An aspartate sits in a loop of the Sphingomonas head-tail adaptor protein, offering a negative charge beside strands lined with threonines, lysines and small hydrophobic residues. That surface is the target for a nanobody. The structures and binding outcomes described here all come from computation, and none has been measured.

The target sequence: MLRDRITVTRASEAPNGKGGKKKVIETIADSLPASIAVKRGGEVVQAQRLGAQTPYEIVVRYDEITASITSRDTITDGNGVVYSIDWVGSLDEGRKRWLLIEAKVGTVANR

The starting nanobody: QVQLVESGGGLVQPGRSLRLSCAASGYTFELAKMAWYRQAPGKQRELVASITSSGSPKYADSVKGRFTISRDNGKNTVYLQMNSLKPEDTAVYYCNVIGLNYWGQGTQVTVSS

Modelled complex:
């Protein structure tokens, strides 16, 4: 059930024309239907003890756009929460219907 | 280094208008998707409006027909025109680049008689 919306972005740097660099934040996929869930089980407990990051599983439909998503990309949900991608995999091995994205959200100090 | 500075908030009576501005620097503004969010005390931050690099806007249902998002790539600025303001619009308003995990101070909008 894809009740959430995500936008996938890719960051890079380009010359600014003055000898320095400027950040580029490009939209790879805009407002995709997704399912966002906190990753469950003993793995979550151990990961939280080792770091201040909450692991998530994010599922989207497979298509030519979502197939291009990699761990270099960043996910933002409808509330502005930013996820870093750990890896991208297929749920239905060889069927190419669903992508599983394992991602993390760190503890945010600002309110 | 990316900087986002919101301005234009204030105390206004219901039914009045405000125009928020967000001055941006440190990134290629014209290629980025921009958004306005708001957060009322004790509530989760919510998306108010977004605008793609090509100028396509989207709005939360609670603000459709009353708010207009726009961008001026020549001034690296995104705007939020807020008309017919209601007490439930009271919040701190934030602009952001979609994909960036940085939040400025925001600008307070208070709608009260």

Numbering runs sequentially along each chain and follows no antibody scheme. In the starting model, the nanobody's Lys33 forms a salt bridge with that aspartate, Asp30. Also in the CDR1 loop, Tyr27 rests on the target's Lys23, and Thr28 hydrogen-bonds to it backbone to backbone. CDR3 lies across the target's Thr7, Ile25, Thr76 and Val82, with Gly99 making a backbone hydrogen bond to Thr76. From the framework, Tyr37 meets the target's Asn79 and Gly80, and Trp103 also covers Gly80.

Every mutation is in the nanobody, and each variant is compared with the baseline, the best design up to that point.

What happens when CDR3 takes Ile98→Tyr and Leu100→Ile together? The result is a large predicted loss. Ile98 rests on the target's Thr7 and Thr76, while Leu100 only grazes Lys23 and Val82. The variant has no reliable placement on the target, so there are no new contacts to explain the result.

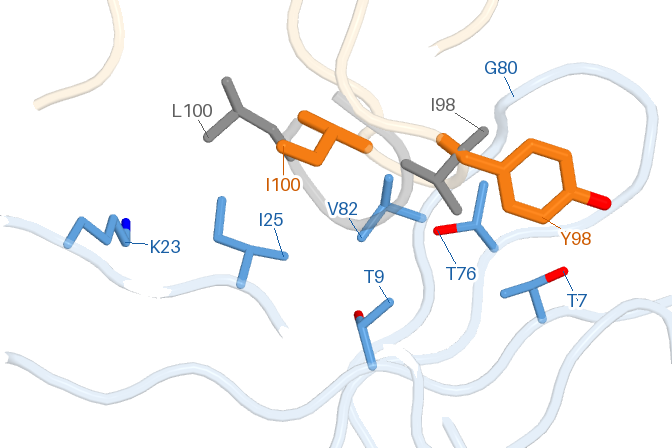
Ile98→Tyr and Leu100→Ile overlaid on the baseline pose near the target's Thr7, Ile25 and Thr76, with old side chains gray, new ones orange and target residues blue. Here and below, any dashes link polar atoms that lie close in one sampled model; the description keeps to bonds found in a majority of the models.

How does Lys58→Thr fare alongside Ile98→Val? Predicted binding falls steeply. Lys58, in CDR2, merely brushes the target's Asp30 and Ser31. Valine is one carbon shorter than isoleucine and may cover the target's threonines less well, but the complex is too uncertain to check.

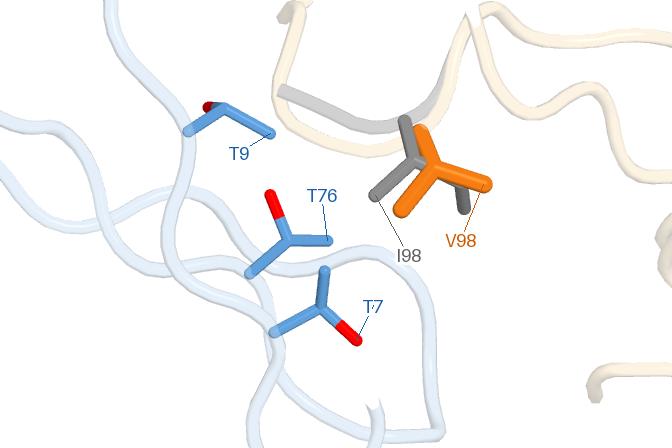
Ile98→Val overlaid on the baseline pose, with the target's Thr7, Thr9 and Thr76.

What about Thr28→Glu and Lys33→Arg, both in CDR1? They bring a large predicted loss and no dependable pose. Glutamate adds an acid near the target's lysines, and arginine keeps the positive charge facing Asp30. Both look sensible by charge, so side-chain length or shape may be the trouble.

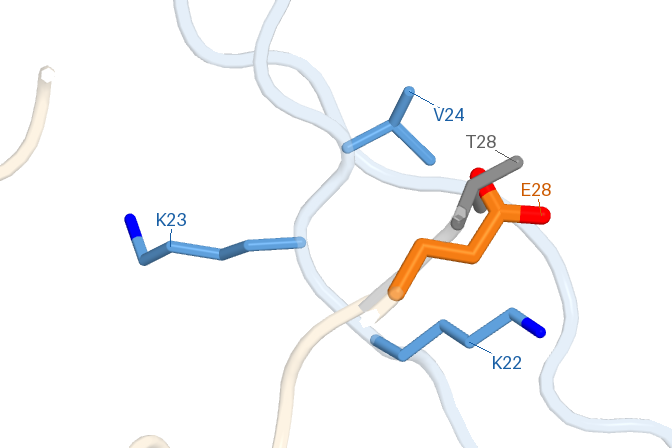
Thr28→Glu beside the target's Lys22, Lys23 and Val24.

Where do Thr28→Ala and Leu100→Pro lead? To another large predicted loss, with the docking unresolved. Alanine could in principle keep the backbone bond to the target's Lys23. Proline restricts the chain right after Gly99 and might disturb its bond to Thr76, though neither mutation is tested alone.

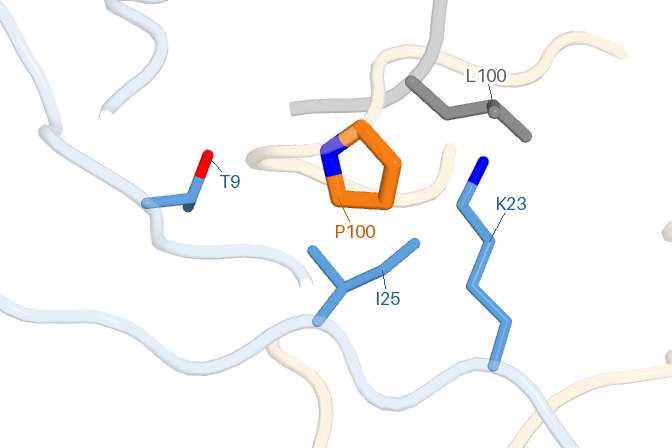
Leu100→Pro overlaid on the baseline pose, near the target's Thr9, Lys23 and Ile25.

What does CDR1 make of Gly26→Trp with Lys33→Thr? The predicted loss is severe. A bulky ring replaces a glycine that skims the target's Lys22 and Lys23, and threonine cannot form the salt bridge to Asp30. Either could explain why the model finds no convincing fit.

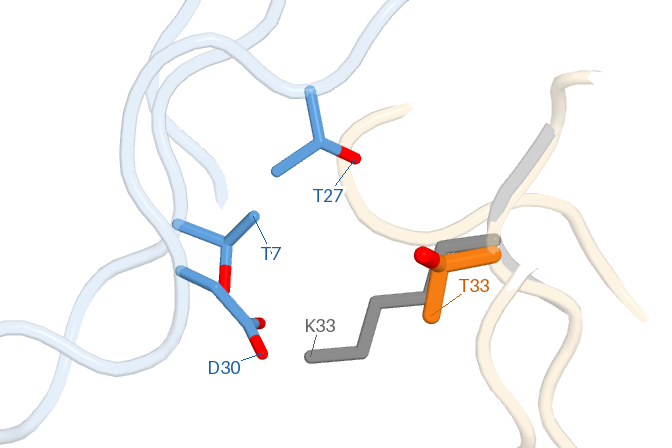
Lys33→Thr overlaid on the baseline pose, with the target's Thr7, Thr27 and Asp30.

What comes of Thr28→Asp in CDR1 and Asn101→Pro in CDR3? A predicted gain, and both mutations enter the baseline. Asp28 keeps the backbone bond to the target's Lys23, adds a salt bridge to Lys22, and packs against Lys22 and Val24. Pro101 sits on the target's Val82, as asparagine did, and Tyr27 takes over from Val97 in contacting Ile25. The new charge pair is an appealing explanation, but proline may also help by stiffening its loop.

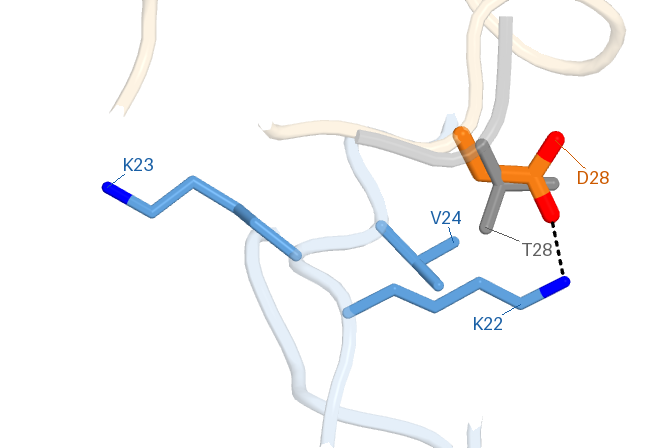
Thr28→Asp with the target's Lys22, Lys23 and Val24.

What does Asp28→Leu do on its own? It causes a large predicted loss, leaving no trustworthy pose. Leucine branches at the same point as aspartate but has no charge to offer the target's Lys22, which suggests that the acid matters in this baseline.

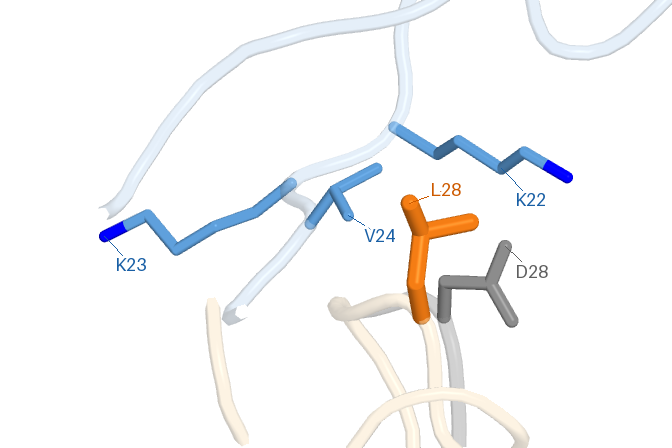
Asp28→Leu overlaid on the baseline pose, beside the target's Lys22, Lys23 and Val24.

And Asp28→Phe combined with Ile98→Val? Again the predicted loss is large. The pair removes the partner for the target's Lys22 and trims the side chain over Thr7 and Thr76. With no settled complex, the two effects cannot be separated.

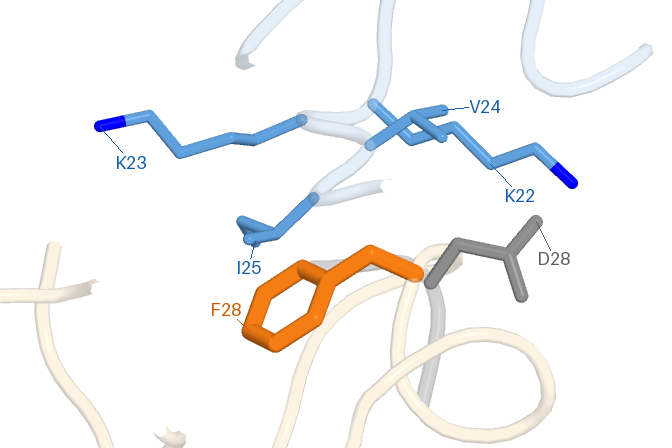
Asp28→Phe overlaid on the baseline pose, along the target's Lys22 to Ile25.

How does the nanobody respond to Asp28→Trp alone? With a predicted loss and a different pose. In place of aspartate's contacts with Lys22, Lys23 and Val24, tryptophan hydrogen-bonds to the target's Glu57 and lies against the target's Glu57, Leu91 and Leu100. The ring finds hydrophobic company, but apparently too little to replace the original arrangement.

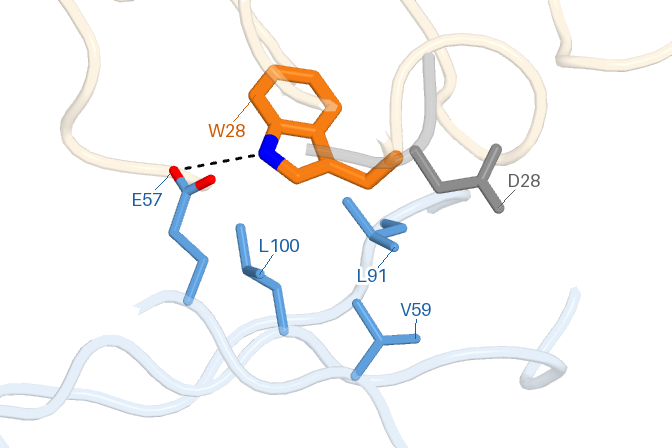
Asp28→Trp near the target's Glu57, Val59, Leu91 and Leu100, with the old binder laid onto the new pose.

What happens when Lys58→Thr is paired with Ile98→Tyr? The model predicts a gain, and both are carried forward. Position 58 gives up a faint contact with the target's Ser31, while Tyr98 covers the same Thr7 and Thr76 as isoleucine. A broad ring may suit those short side chains, although the contacts do not show which mutation helps. Each appeared earlier in a losing pair, so context evidently matters.

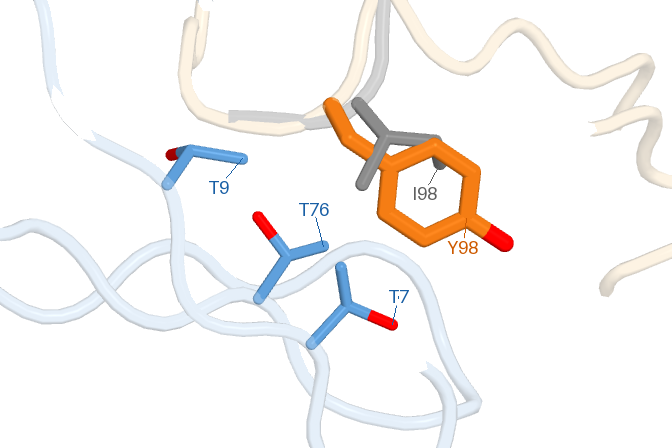
Ile98→Tyr with the target's Thr7, Thr9 and Thr76.

How do Lys33→Asn and Leu100→Gly compare with this baseline? They give a heavy predicted loss, and the placement becomes unreliable. By now Lys33 hydrogen-bonds to the target's Thr7 as well as pairing with Asp30, and Leu100 packs against Ile25. Asparagine is short and neutral, and glycine has no side chain, so both patches probably suffer.

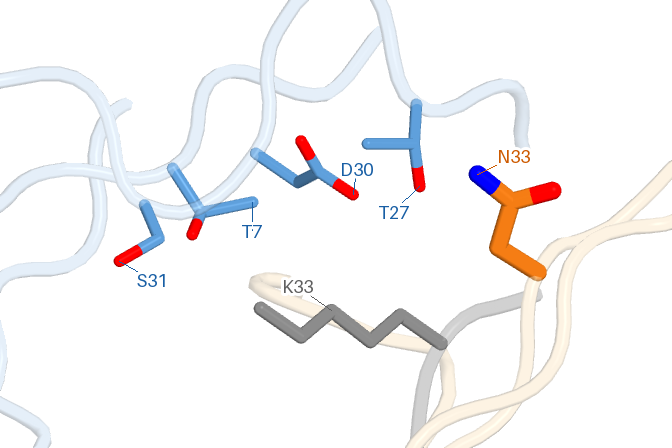
Lys33→Asn with the target's Thr7, Thr27, Asp30 and Ser31.

What about Leu31→Ser in CDR1, together with Tyr98→Ile? Predicted binding is essentially unchanged, and the baseline stays. Like leucine, Ser31 only skims the target's Val24 and Ile25. Ile98 still covers Thr7 and Thr76, though Lys33 loses its hydrogen bond to Thr7. Unless the mutations offset each other, tyrosine and isoleucine serve about equally here.

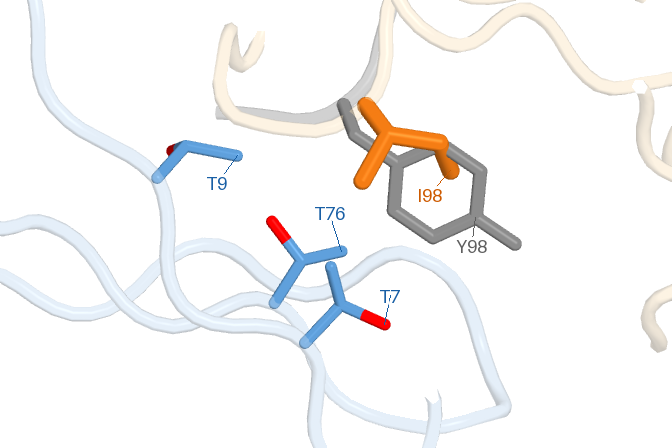
Tyr98→Ile with the target's Thr7, Thr9 and Thr76.

What is the effect of Pro57→Thr in CDR2? The prediction holds level, and the mutation is not kept. Neither residue makes a lasting contact with the target, which probably explains the indifference.

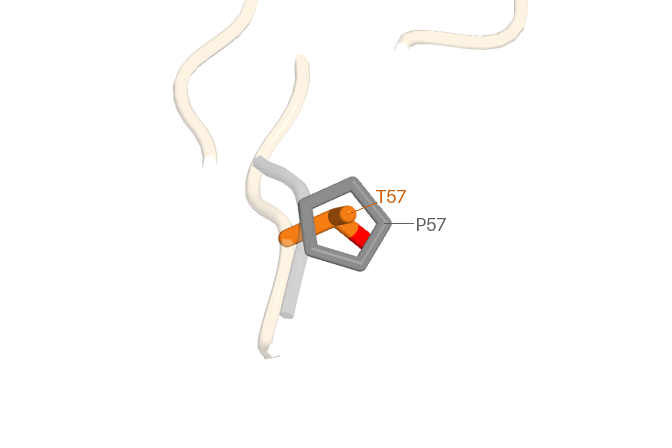
Pro57→Thr, with no target residue close enough to be drawn.

Where do Asp28→Tyr and Pro101→Ile leave the design? With a large predicted loss and no clear binding mode. Tyrosine cannot supply the charge for the target's Lys22. Isoleucine could suit the target's Val82 and Val108, which Pro101 touches, but it lacks proline's grip on the backbone.

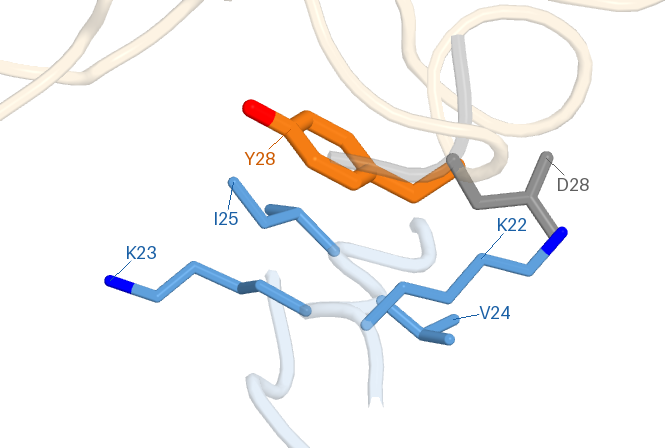
Asp28→Tyr overlaid on the baseline pose, along the target's Lys22 to Ile25.

What follows from Lys33→Asn with Leu100→Gln? A large predicted loss. Asn33 only brushes the target's Thr27, giving up both Asp30 and Thr7. Gln100 stays on Ile25 and hydrogen-bonds to Thr9, while Gly99 switches its backbone bond from Thr76 to Thr9. The framework makes new contacts with the target's Gly80, but Tyr37 leaves Asn79 and Asp28 leaves Val24. The new hydrogen bonds seem a poor exchange for the salt bridge and the original fit.

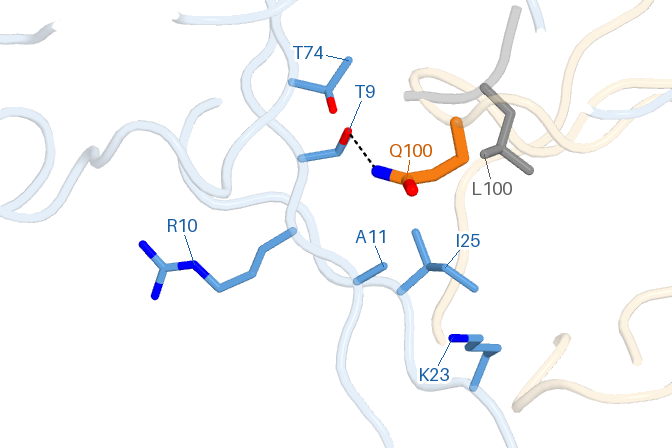
Leu100→Gln with the target's Thr9, Lys23, Ile25 and Thr74.

How do Leu31→Asn and Tyr98→Glu turn out? The predicted loss is large, with no credible pose. Leu31 is only marginally in contact, whereas Tyr98 covers the target's Thr7 and Thr76. Glutamate would put a negative charge on those neutral residues, not far from Asp30, making it the likelier cause.

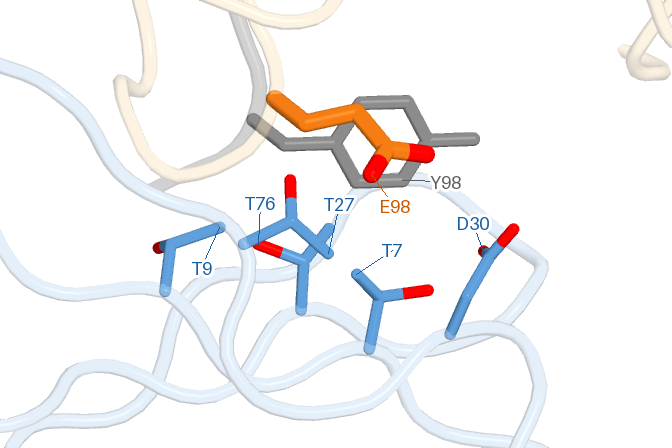
Tyr98→Glu with the target's Thr7, Thr9, Asp30 and Thr76.

What if valine goes in twice, as Asp28→Val and Tyr98→Val? Predicted binding drops sharply, and the docking is again uncertain. The variant has no acid for the target's Lys22 and a much smaller group for Thr7 and Thr76. The lost charge alone could account for it.

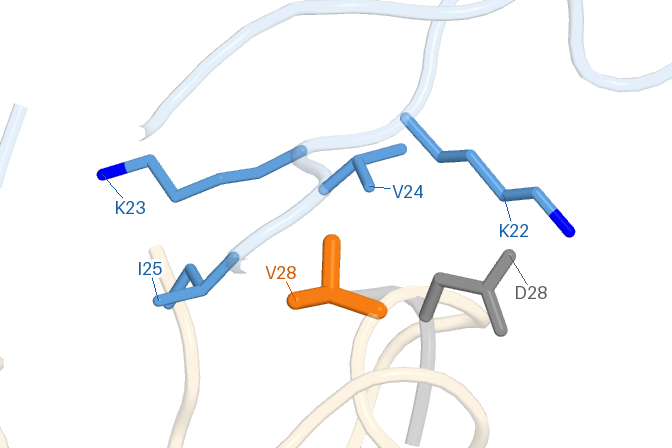
Asp28→Val overlaid on the baseline pose, along the target's Lys22 to Ile25.

What does Ala32→Glu do in CDR1? This single mutation produces a large predicted loss. Alanine only just reaches the target's Ile25. A long, charged side chain might crowd that strand, repel the nearby Glu26 or distort its own loop, but there is no firm pose to tell these apart.

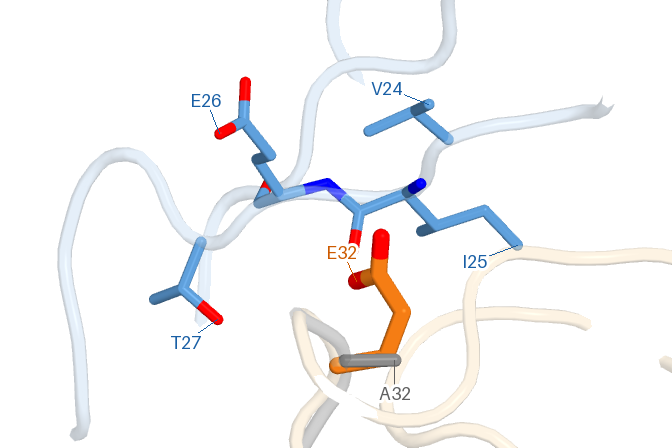
Ala32→Glu overlaid on the baseline pose, along the target's Val24 to Thr27.

And what of Leu100→Ile by itself? It yields a predicted gain and joins the baseline. Both side chains pack against the target's Ile25, so the contacts do not explain the difference. Isoleucine branches closer to the backbone, which may give a snugger fit or a steadier loop.

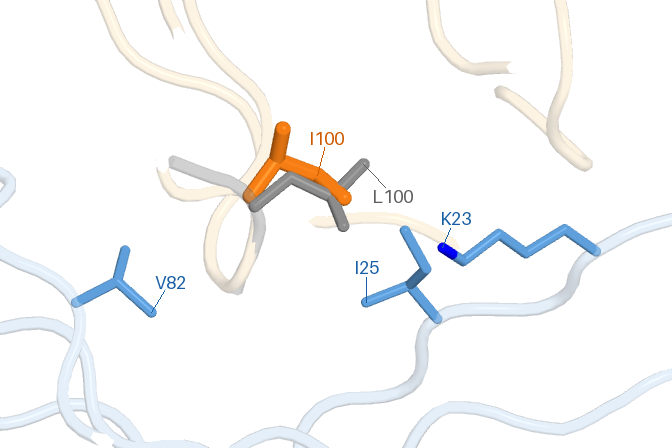
Leu100→Ile with the target's Lys23, Ile25 and Val82.

That variant is the best overall, with a confidently modelled interface and a large predicted gain over the start. It carries Thr28→Asp, Lys58→Thr, Ile98→Tyr, Leu100→Ile and Asn101→Pro. It therefore includes both mutations of the very first variant, a pair that gave a large predicted loss in the starting nanobody.

The final sequence: QVQLVESGGGLVQPGRSLRLSCAASGYDFELAKMAWYRQAPGKQRELVASITSSGSPTYADSVKGRFTISRDNGKNTVYLQMNSLKPEDTAVYYCNVYGIPYWGQGTQVTVSS

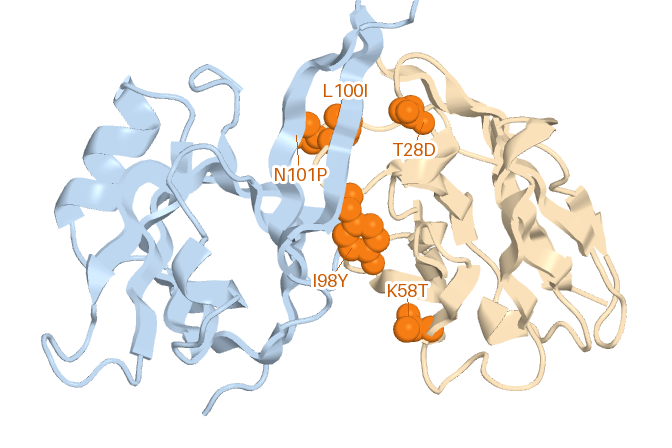
The whole final complex, with the target pale blue, the binder pale orange and side chains that differ from the start as orange spheres.

For this target, the predictions favor two charge pairs from CDR1. The nanobody's Asp28 meets the target's Lys22 while its backbone bonds to Lys23, and the nanobody's Lys33 reaches Asp30 and Thr7. Every replacement of Asp28, all of them hydrophobic or aromatic, comes with a predicted loss. So does every variant that alters Lys33, though always alongside another mutation.

Elsewhere, the predictions favor hydrophobic cover. The target's Ile25 takes the nanobody's Tyr27, Val97 and Ile100, with isoleucine preferred to leucine at 100. Its Thr7 and Thr76 accept tyrosine or isoleucine at 98, and its Val82 takes Pro101. The design also retains Gly99's backbone bond to the target's Thr76, and the framework rings of Tyr37 and Trp103 over Gly80. Nanobody positions 57 and 58 make no steady contact and appear less constrained.

The models argue against glutamate at the nanobody's position 32. On weaker evidence from paired mutations, they also discourage valine or glutamate at 98, and glycine, proline or glutamine at 100.